# Side-chain swaps in a minibinder against a Methylobacterium cupin protein

The binder covers a mixed surface on its target, the (S)-ureidoglycine aminohydrolase cupin domain-containing protein from Methylobacterium. The site takes in a loop rich in proline and aromatic residues, the short helix that follows it, parts of several strands and the acidic C-terminal end. The binder, 63 residues long, meets this surface mainly through its second and third helices and the loop between them. All structures and outcomes described here are computed predictions, untested by experiment.

Target sequence: MGIVKQLITTSGPLLAYMSAVPLLRMVPFWQRPAPPLLDGPVQRTVDFPAVQPPAEPYAWPRAQVLSGNPVQTATYIYTSPDSLFAAGIWTCEVGKFRIDFGRAEFIQILEGVVIVTDAEGASRTYRAGDAFVTPKGFSGTWDVIEPIKKHFTWYGSGE

Starting binder sequence: GSVDEKSPRFKKEVKRYMSLGFTREEAKKLYVFAINHNYIAKILTKEDLDDLLAVIQRQEAKQ

The predicted pose of the binder on its target:
């Protein structure tokens, strides 16, 4: 049984628009000059493909594997120009391994089942449809019970 | 983007990889891979690094 995260912090926050707005109340918004268009190449959305492109499998370091052979793939769909933000697709075969997160990472499980145990021994089971965050500094184990496919994003230098 | 070559961790890890026989360019690729795949709290052996470098090189050959 998966532990559904009680709350995925939604990507649709209440905008903090009011904190920047006192002068805007003096001029109706339809009378304000349009901001200038930004110069440079047009920015477009970046799709996640429905099927992961072929990806080179890699092994987890042997000293960190506790059981099975959790061979993994990763496909980076988008990495920001400054390399501080990335989003992608990750897969992992059945196995149990130790892992530490150097960045906070948002995770949406698309396929499979994983039991995640933290450094204090508390376990949660996640399965297709579940989402969770591993905060920066998370240390624990992942026990992949059924092969995982996840979408992920992270932010930071990882250091 | 580029790796922060001024960071203490970059300097330490790249130096260690080079002492194991990797070129600076190989060591940088290994470091970026490790950071991006959550290897940061682990001591990667030469055998781990050889395996990872082979993966990186196969990925580059397919591009």
């Amino acid at each position: 049984m998966g532990i559904v995260k009680q709350l995925i912090t939604t990507s649709g926050p209440l905008l903090a628009y009011m904190s920047a707005v006192p002068l805007l109340r003096m001029v109706p918004f339809w009378q304000r000059p349009a901001p200038p268009l930004l110069d440079g190449p047009v920015q477009r959305t970046v799709d996640f493909p429905a099927v992961q492109p072929p990806a080179e499998p890699y092994a987890w370091p042997r000293a960190q594997v506790l059981s099975g052979n959790p061979v993994q793939t990763a496909t980076y769909i988008y990495t920001s120009p400054d390399s501080l933000f990335a989003a992608g697709i990750w897969t992992c075969e059945v196995g149990k391994f130790r892992i530490d997160f150097g960045r906070a990472e948002f995770i949406q499980i698309l396929e499979g089942v994983v039991i995640v145990t933290d450094a204090e021994g508390a376990s949660r089971t996640y399965r297709a449809g579940d989402a969770f965050v591993t905060p920066k500094g998370f240390s624990g184990t992942w026990d992949v019970i059924e092969p995982i496919k996840k979408h992920f994003t992270w932010y930071g230098s990882g250091e | 983007g580029s790796v922060d070559e001024k960071s203490p961790r970059f300097k330490k890890e790249v130096k260690r990889y080079m002492s194991l026989g990797f070129t600076r360019e190989e060591a940088k690729k290994l470091y970026v891979f490790a950071i991006n795949h959550n290897y940061i709290a682990k001591i990667l052996t030469k055998e781990d690094l050889d395996d990872l470098l082979a993966v990186i090189q196969r990925q580059e050959a397919k591009q």

Each variant carries one swap and is compared with the template, the best design up to that point. The starting binder is the first template.

1. L52E puts a carboxylate in place of binder Leu52, a helix 3 residue with no lasting target contact. The variant is strongly disfavored by the calculation and yields no reliable bound structure. Lost contacts cannot explain this, but the leucine may support the binder's own hydrophobic packing, where a charge would be costly.

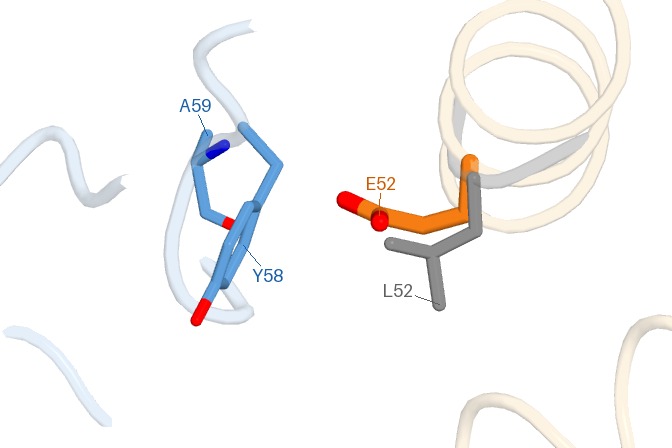
L52E beside target Tyr58 and Ala59, with the old side chain in gray, the new one in orange and target residues in blue. Throughout, dashed lines are the polar contacts of just the one model drawn; some don't hold up in repeat predictions, and the text doesn't count them.

2. F33L exchanges Phe33 of helix 2, which rests against target Tyr58, for a smaller aliphatic residue. This variant is predicted to bind far worse, and its placement on the target is uncertain. Since leucine is also hydrophobic, the size or flat face of the ring probably matters.

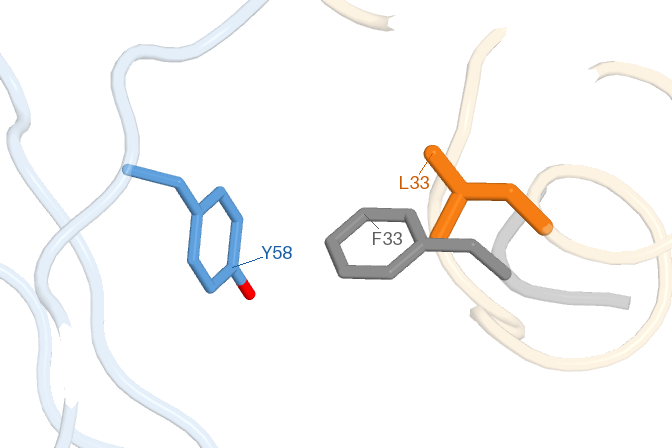
F33L shown with target Tyr58.

3. N36Q adds a methylene to Asn36 of helix 2, which lies against target Trp154 and hydrogen-bonds to target Arg103 and, through its backbone, to target Tyr76. The variant underperforms by a wide margin in silico, with no dependable binding mode. The amide is retained, which suggests that its exact reach is important.

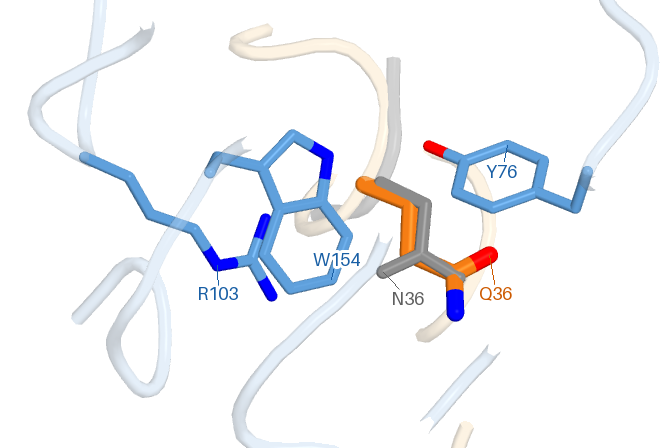
N36Q shown with target Tyr76, Arg103 and Trp154.

4. Y39F removes the hydroxyl from Tyr39, a residue of the binder's connecting loop that contacts target Trp60 and Pro61. The calculation disfavors it. Phe39 keeps target Trp60 but trades Pro61 for Ile99. Elsewhere, binder Lys62 gains packing against target Glu56, while binder Asn36 loses its hydrogen bond to target Arg103. The ring may settle differently, at the expense of a nearby polar contact.

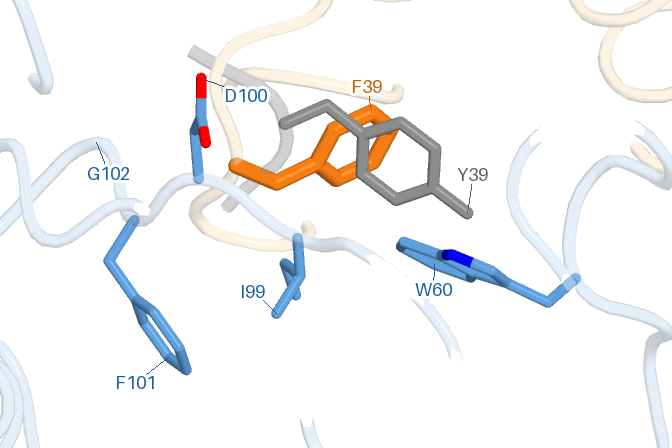
Y39F shown with target Trp60, Ile99, Asp100 and Phe101.

5. A41Y places a large aromatic group at Ala41, a loop position with no persistent target contact. The variant is predicted to bind worse. Tyr41 finds no steady partner either, although binder Arg9 gains a salt bridge to target Glu159 and a hydrogen bond to the backbone of target Gly158. These contacts do not account for the decline.

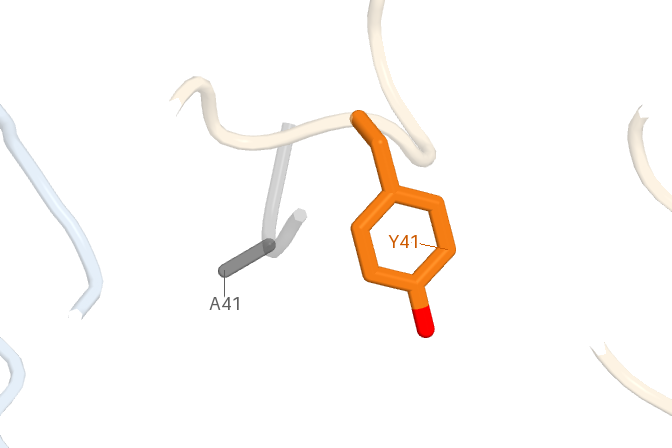
A41Y, with no target residue close enough to be drawn.

6. Y31N replaces Tyr31 of helix 2, which hydrogen-bonds to target Glu159, with a short amide. The swap is heavily disfavored by the calculation, and the complex cannot be modelled with confidence. Asparagine may be too short to reach the target's tail, and the ring may also have helped to support the binder's fold.

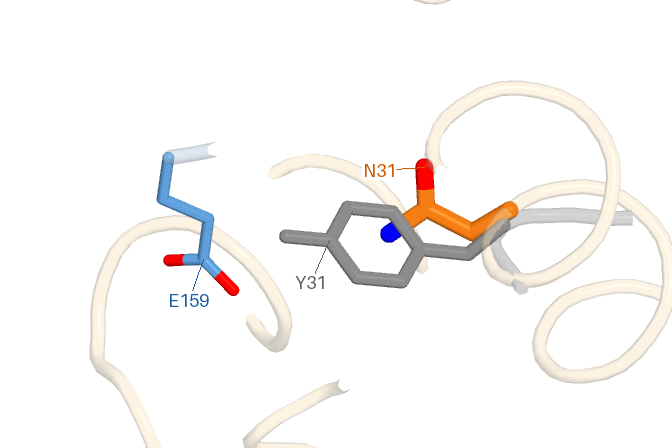
Y31N shown with target Glu159.

7. I43E introduces an acid at Ile43, a loop residue that makes no sustained contact with the target. The variant far outperforms the template in silico and takes its place. Glu43 forms a salt bridge with target Arg98, so the gain plausibly comes from giving that arginine an oppositely charged partner, which isoleucine could not provide.

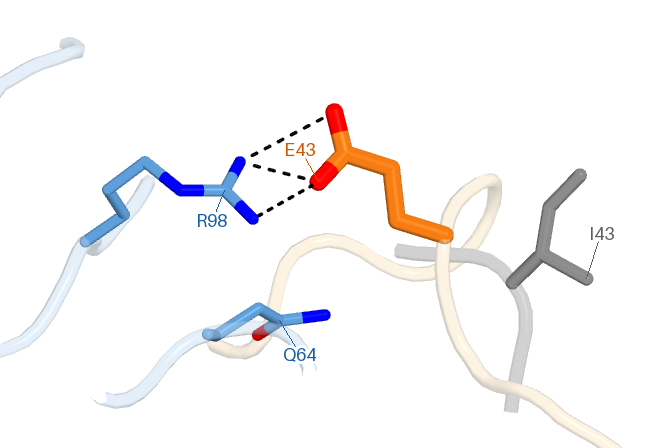
I43E shown with target Gln64 and Arg98.

8. R58E reverses the charge of binder Arg58 in helix 3, which lies along target Glu56 and forms a salt bridge with it. Binding is predicted to be much worse than for the I43E template, and no trustworthy arrangement emerges. The likely cause is that an attractive pair becomes two mutually repelling carboxylates.

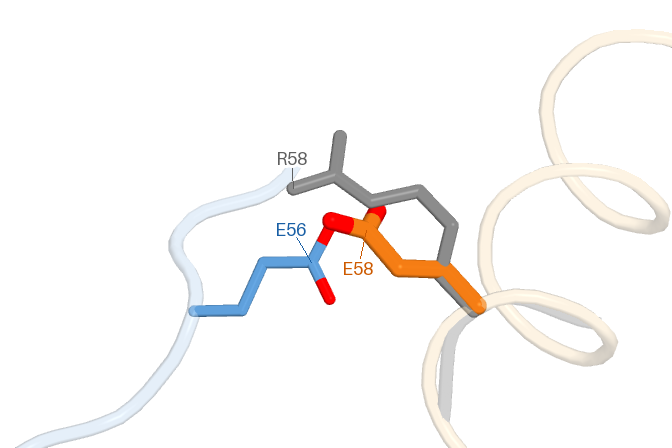
R58E shown with target Glu56.

9. N38W installs an indole at loop residue Asn38. In the template, this asparagine nestles against target Ile99 and Phe101, hydrogen-bonds to target Glu105 and pairs backbone to backbone with target Asp100. The variant underperforms severely in silico. The binder shifts, Trp38 lies instead against target Arg103 and Trp154, and binder Arg9 loses its packing against target Glu159. The indole appears too bulky for the space that asparagine occupies.

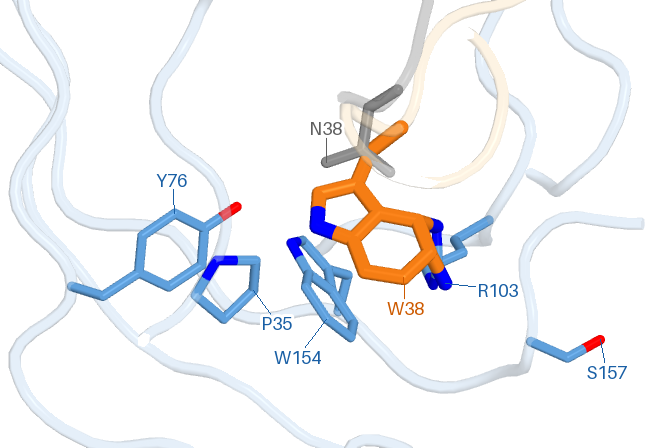
N38W shown with target Tyr76, Arg103 and Trp154.

10. D51T substitutes threonine for Asp51 of helix 3, the salt-bridge partner of target Arg62. The calculation strongly disfavors the variant and leaves its bound position unresolved. Loss of the charge pair is a likely reason, perhaps compounded by the poor fit of a beta-branched residue in a helix.

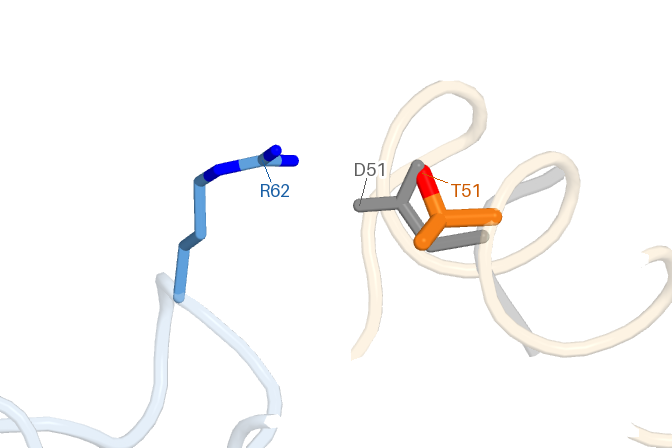
D51T shown with target Arg62.

11. G1D adds an acidic side chain to the binder's N-terminal Gly1, which only grazes target Ser83. The variant is predicted to bind worse. Asp1 makes just fleeting contact with target Asp82, Ser83 and Leu84. Repulsion from Asp82 is conceivable, but such faint contacts give no firm explanation.

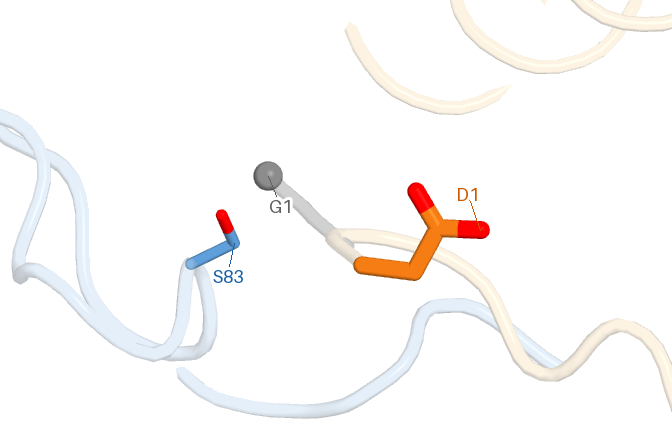
G1D shown with target Ser83.

12. V55F enlarges Val55 of helix 3, which sits against target Tyr58, to an aromatic residue. It greatly underperforms the template in silico, and no convincing complex is obtained. A phenyl ring may need more room than exists between the helix and the target loop.

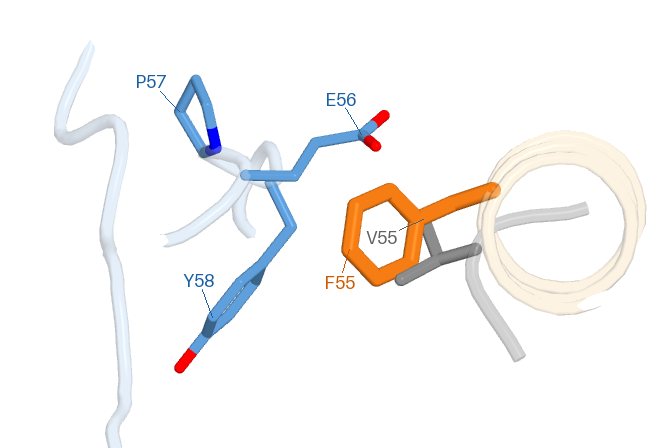
V55F shown with target Glu56, Pro57 and Tyr58.

13. V55M replaces the same valine, next to target Tyr58, with a flexible, unbranched side chain. This variant is also predicted to bind far worse, again without a well-defined position. Together, the two swaps suggest that the site needs a compact residue and that flexibility does not compensate for extra length.

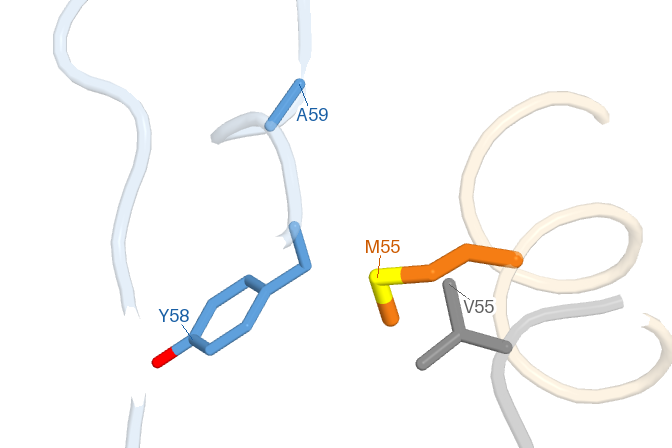
V55M shown with target Tyr58 and Ala59.

14. N38L exchanges binder Asn38, with its contacts to target Ile99, Asp100, Phe101 and Glu105, for a nonpolar residue of similar size. The calculation disfavors it sharply and cannot place the binder reliably. Bulk alone therefore seems insufficient to explain the sensitivity of this position. Both leucine and tryptophan lack the small amide that presumably suits target Glu105.

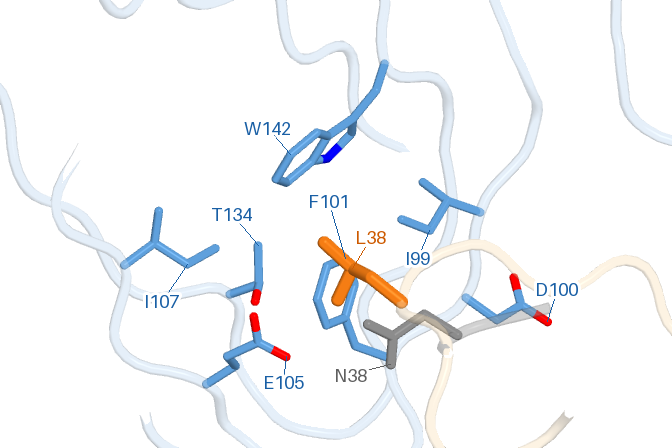
N38L shown with target Ile99, Asp100, Phe101 and Glu105.

15. Y39M puts methionine in place of binder Tyr39, which in the current template touches target Trp60 and Pro61 and hydrogen-bonds to target Gln72. The variant is favored by the calculation, making Y39M/I43E the template. Met39 gives up the hydrogen bond but keeps both packing partners and adds target Tyr58, while binder Gln59 gains contact with target Glu56. Phenylalanine also lacked the hydroxyl yet was disfavored, albeit on an earlier template, so the benefit probably comes from a flexible chain conforming to the aromatic loop.

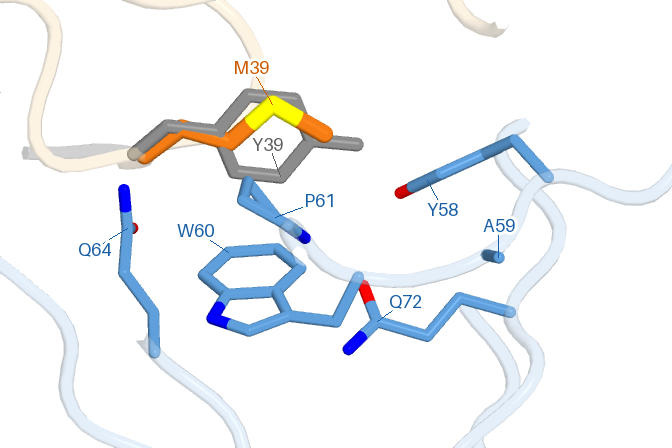
Y39M shown with target Tyr58, Trp60, Pro61 and Gln72.

16. V3D places an acid at binder Val3, which brushes target Arg103, Ser157 and Gly158. Predicted binding is about the same, and the swap is not carried forward. Asp3 has no stable target contact, while binder Ser7 comes to lie against target Glu159. The valine's glancing contacts seem to contribute little.

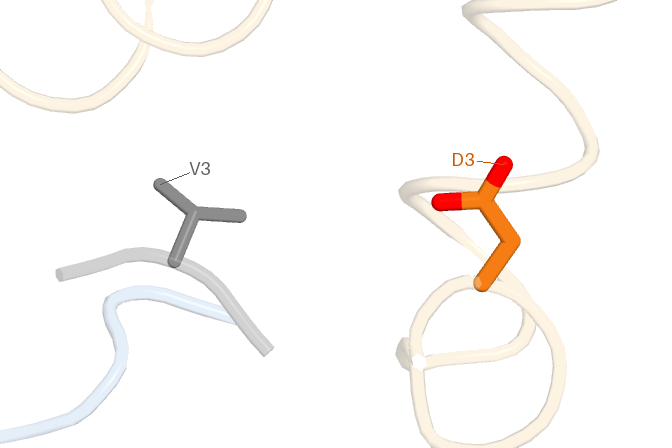
V3D, with no target residue near enough to be drawn.

17. D48T changes Asp48 of helix 3, which leans on target Pro61 and hydrogen-bonds to the backbone of target Arg62. The variant underperforms by a large margin in silico. Thr48 retains the proline contact but not the hydrogen bond, and binder Asp51 loses its salt bridge to target Arg62. Asp48 may thus hold this segment in register for the neighboring charge pair.

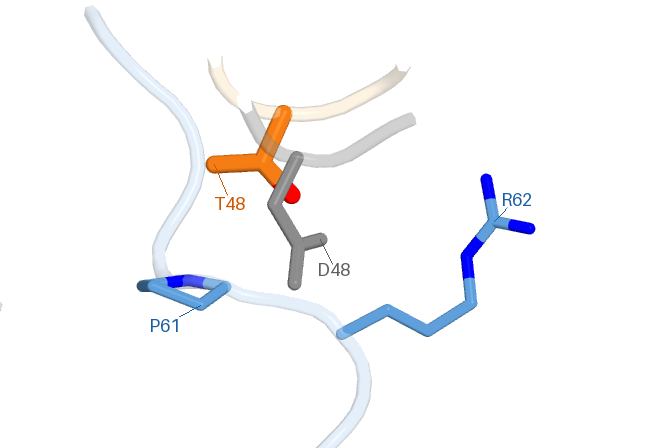
D48T shown with target Pro61 and Arg62.

18. H37Q replaces the imidazole of His37 in helix 2, another neighbor of target Tyr58, with an amide. The variant is predicted to bind much worse. Gln37 still touches the tyrosine and adds a hydrogen bond to it, binder Ser7 and Tyr31 gain hydrogen bonds to target Glu159, and binder Asn38 gains packing against target Asp100. However, Asn38 loses its bond to target Glu105, and binder Asp51 its salt bridge to target Arg62. These losses may outweigh the gains, consistent with the sensitivity of both positions to direct swaps.

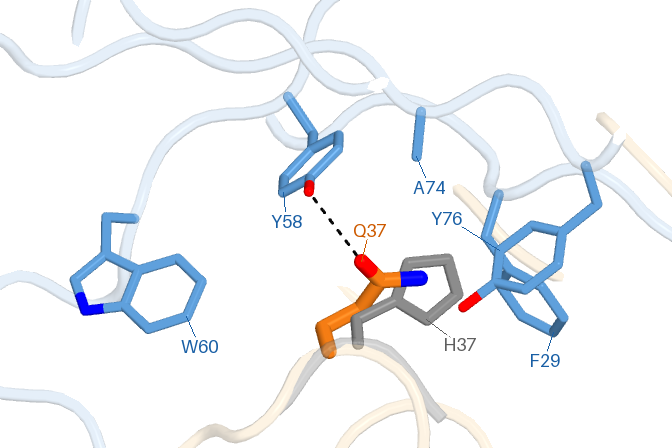
H37Q shown with target Tyr58, Trp60 and Tyr76.

19. I35A trims Ile35 of helix 2, which lies against target Gly158 and Glu159, to a methyl group. The variant performs comparably in silico, and the template is retained. Ala35 only skims target Arg103 and Glu159, while binder Ser2 gains a backbone hydrogen bond with target Ser83 and binder Asp48 a salt bridge with target Arg62. Either the packing against the tail matters little or the new contacts offset its loss.

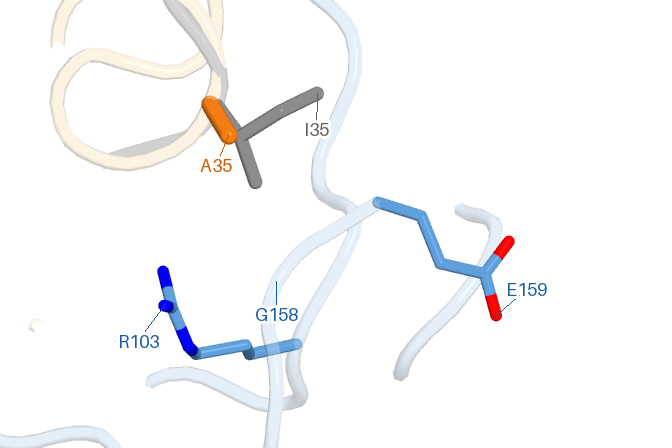
I35A shown with target Arg103, Gly158 and Glu159.

The best design of the series is Y39M/I43E, which is predicted to bind far better than the starting binder and has a confidently modelled interface.

Final binder sequence: GSVDEKSPRFKKEVKRYMSLGFTREEAKKLYVFAINHNMIAKELTKEDLDDLLAVIQRQEAKQ

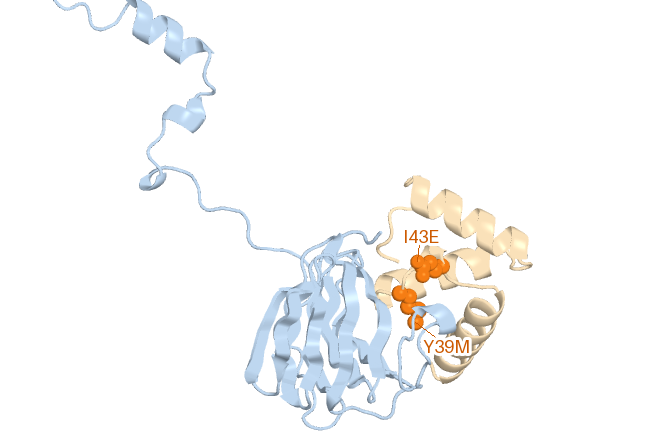
The final complex, with the target in pale blue, the binder in pale orange and the changed side chains, Met39 and Glu43, as orange spheres.

The predictions favor a binder that fits closely around the target's aromatic loop. Target Tyr58 is met by the rings of binder Phe33 and His37 and by the compact Val55, while a flexible methionine at binder position 39 spans target Tyr58, Trp60 and Pro61. Beside this cluster, short amides are preferred: binder Asn36 against target Tyr76, Arg103 and Trp154, and binder Asn38 against target Ile99 to Phe101 and Glu105.

Around this center, the calculations favor complementary charges. Binder Glu43 pairs with target Arg98, binder Asp48 and Asp51 engage the backbone and side chain of target Arg62, respectively, and binder Arg58 pairs with target Glu56. Binder Tyr31 and Leu52 are also best retained, possibly in part for the fold, whereas positions 3 and 35 each tolerate the one swap tried.

The predictions argue against enlarging binder positions 36, 38, 41 or 55, making position 38 nonpolar, removing the rings at 31, 33 or 37, adding an acid at 1 or 52, and neutralizing or reversing the paired charges. On this surface, added contacts appear to help when they leave the central hydrogen bonds and salt bridges in place.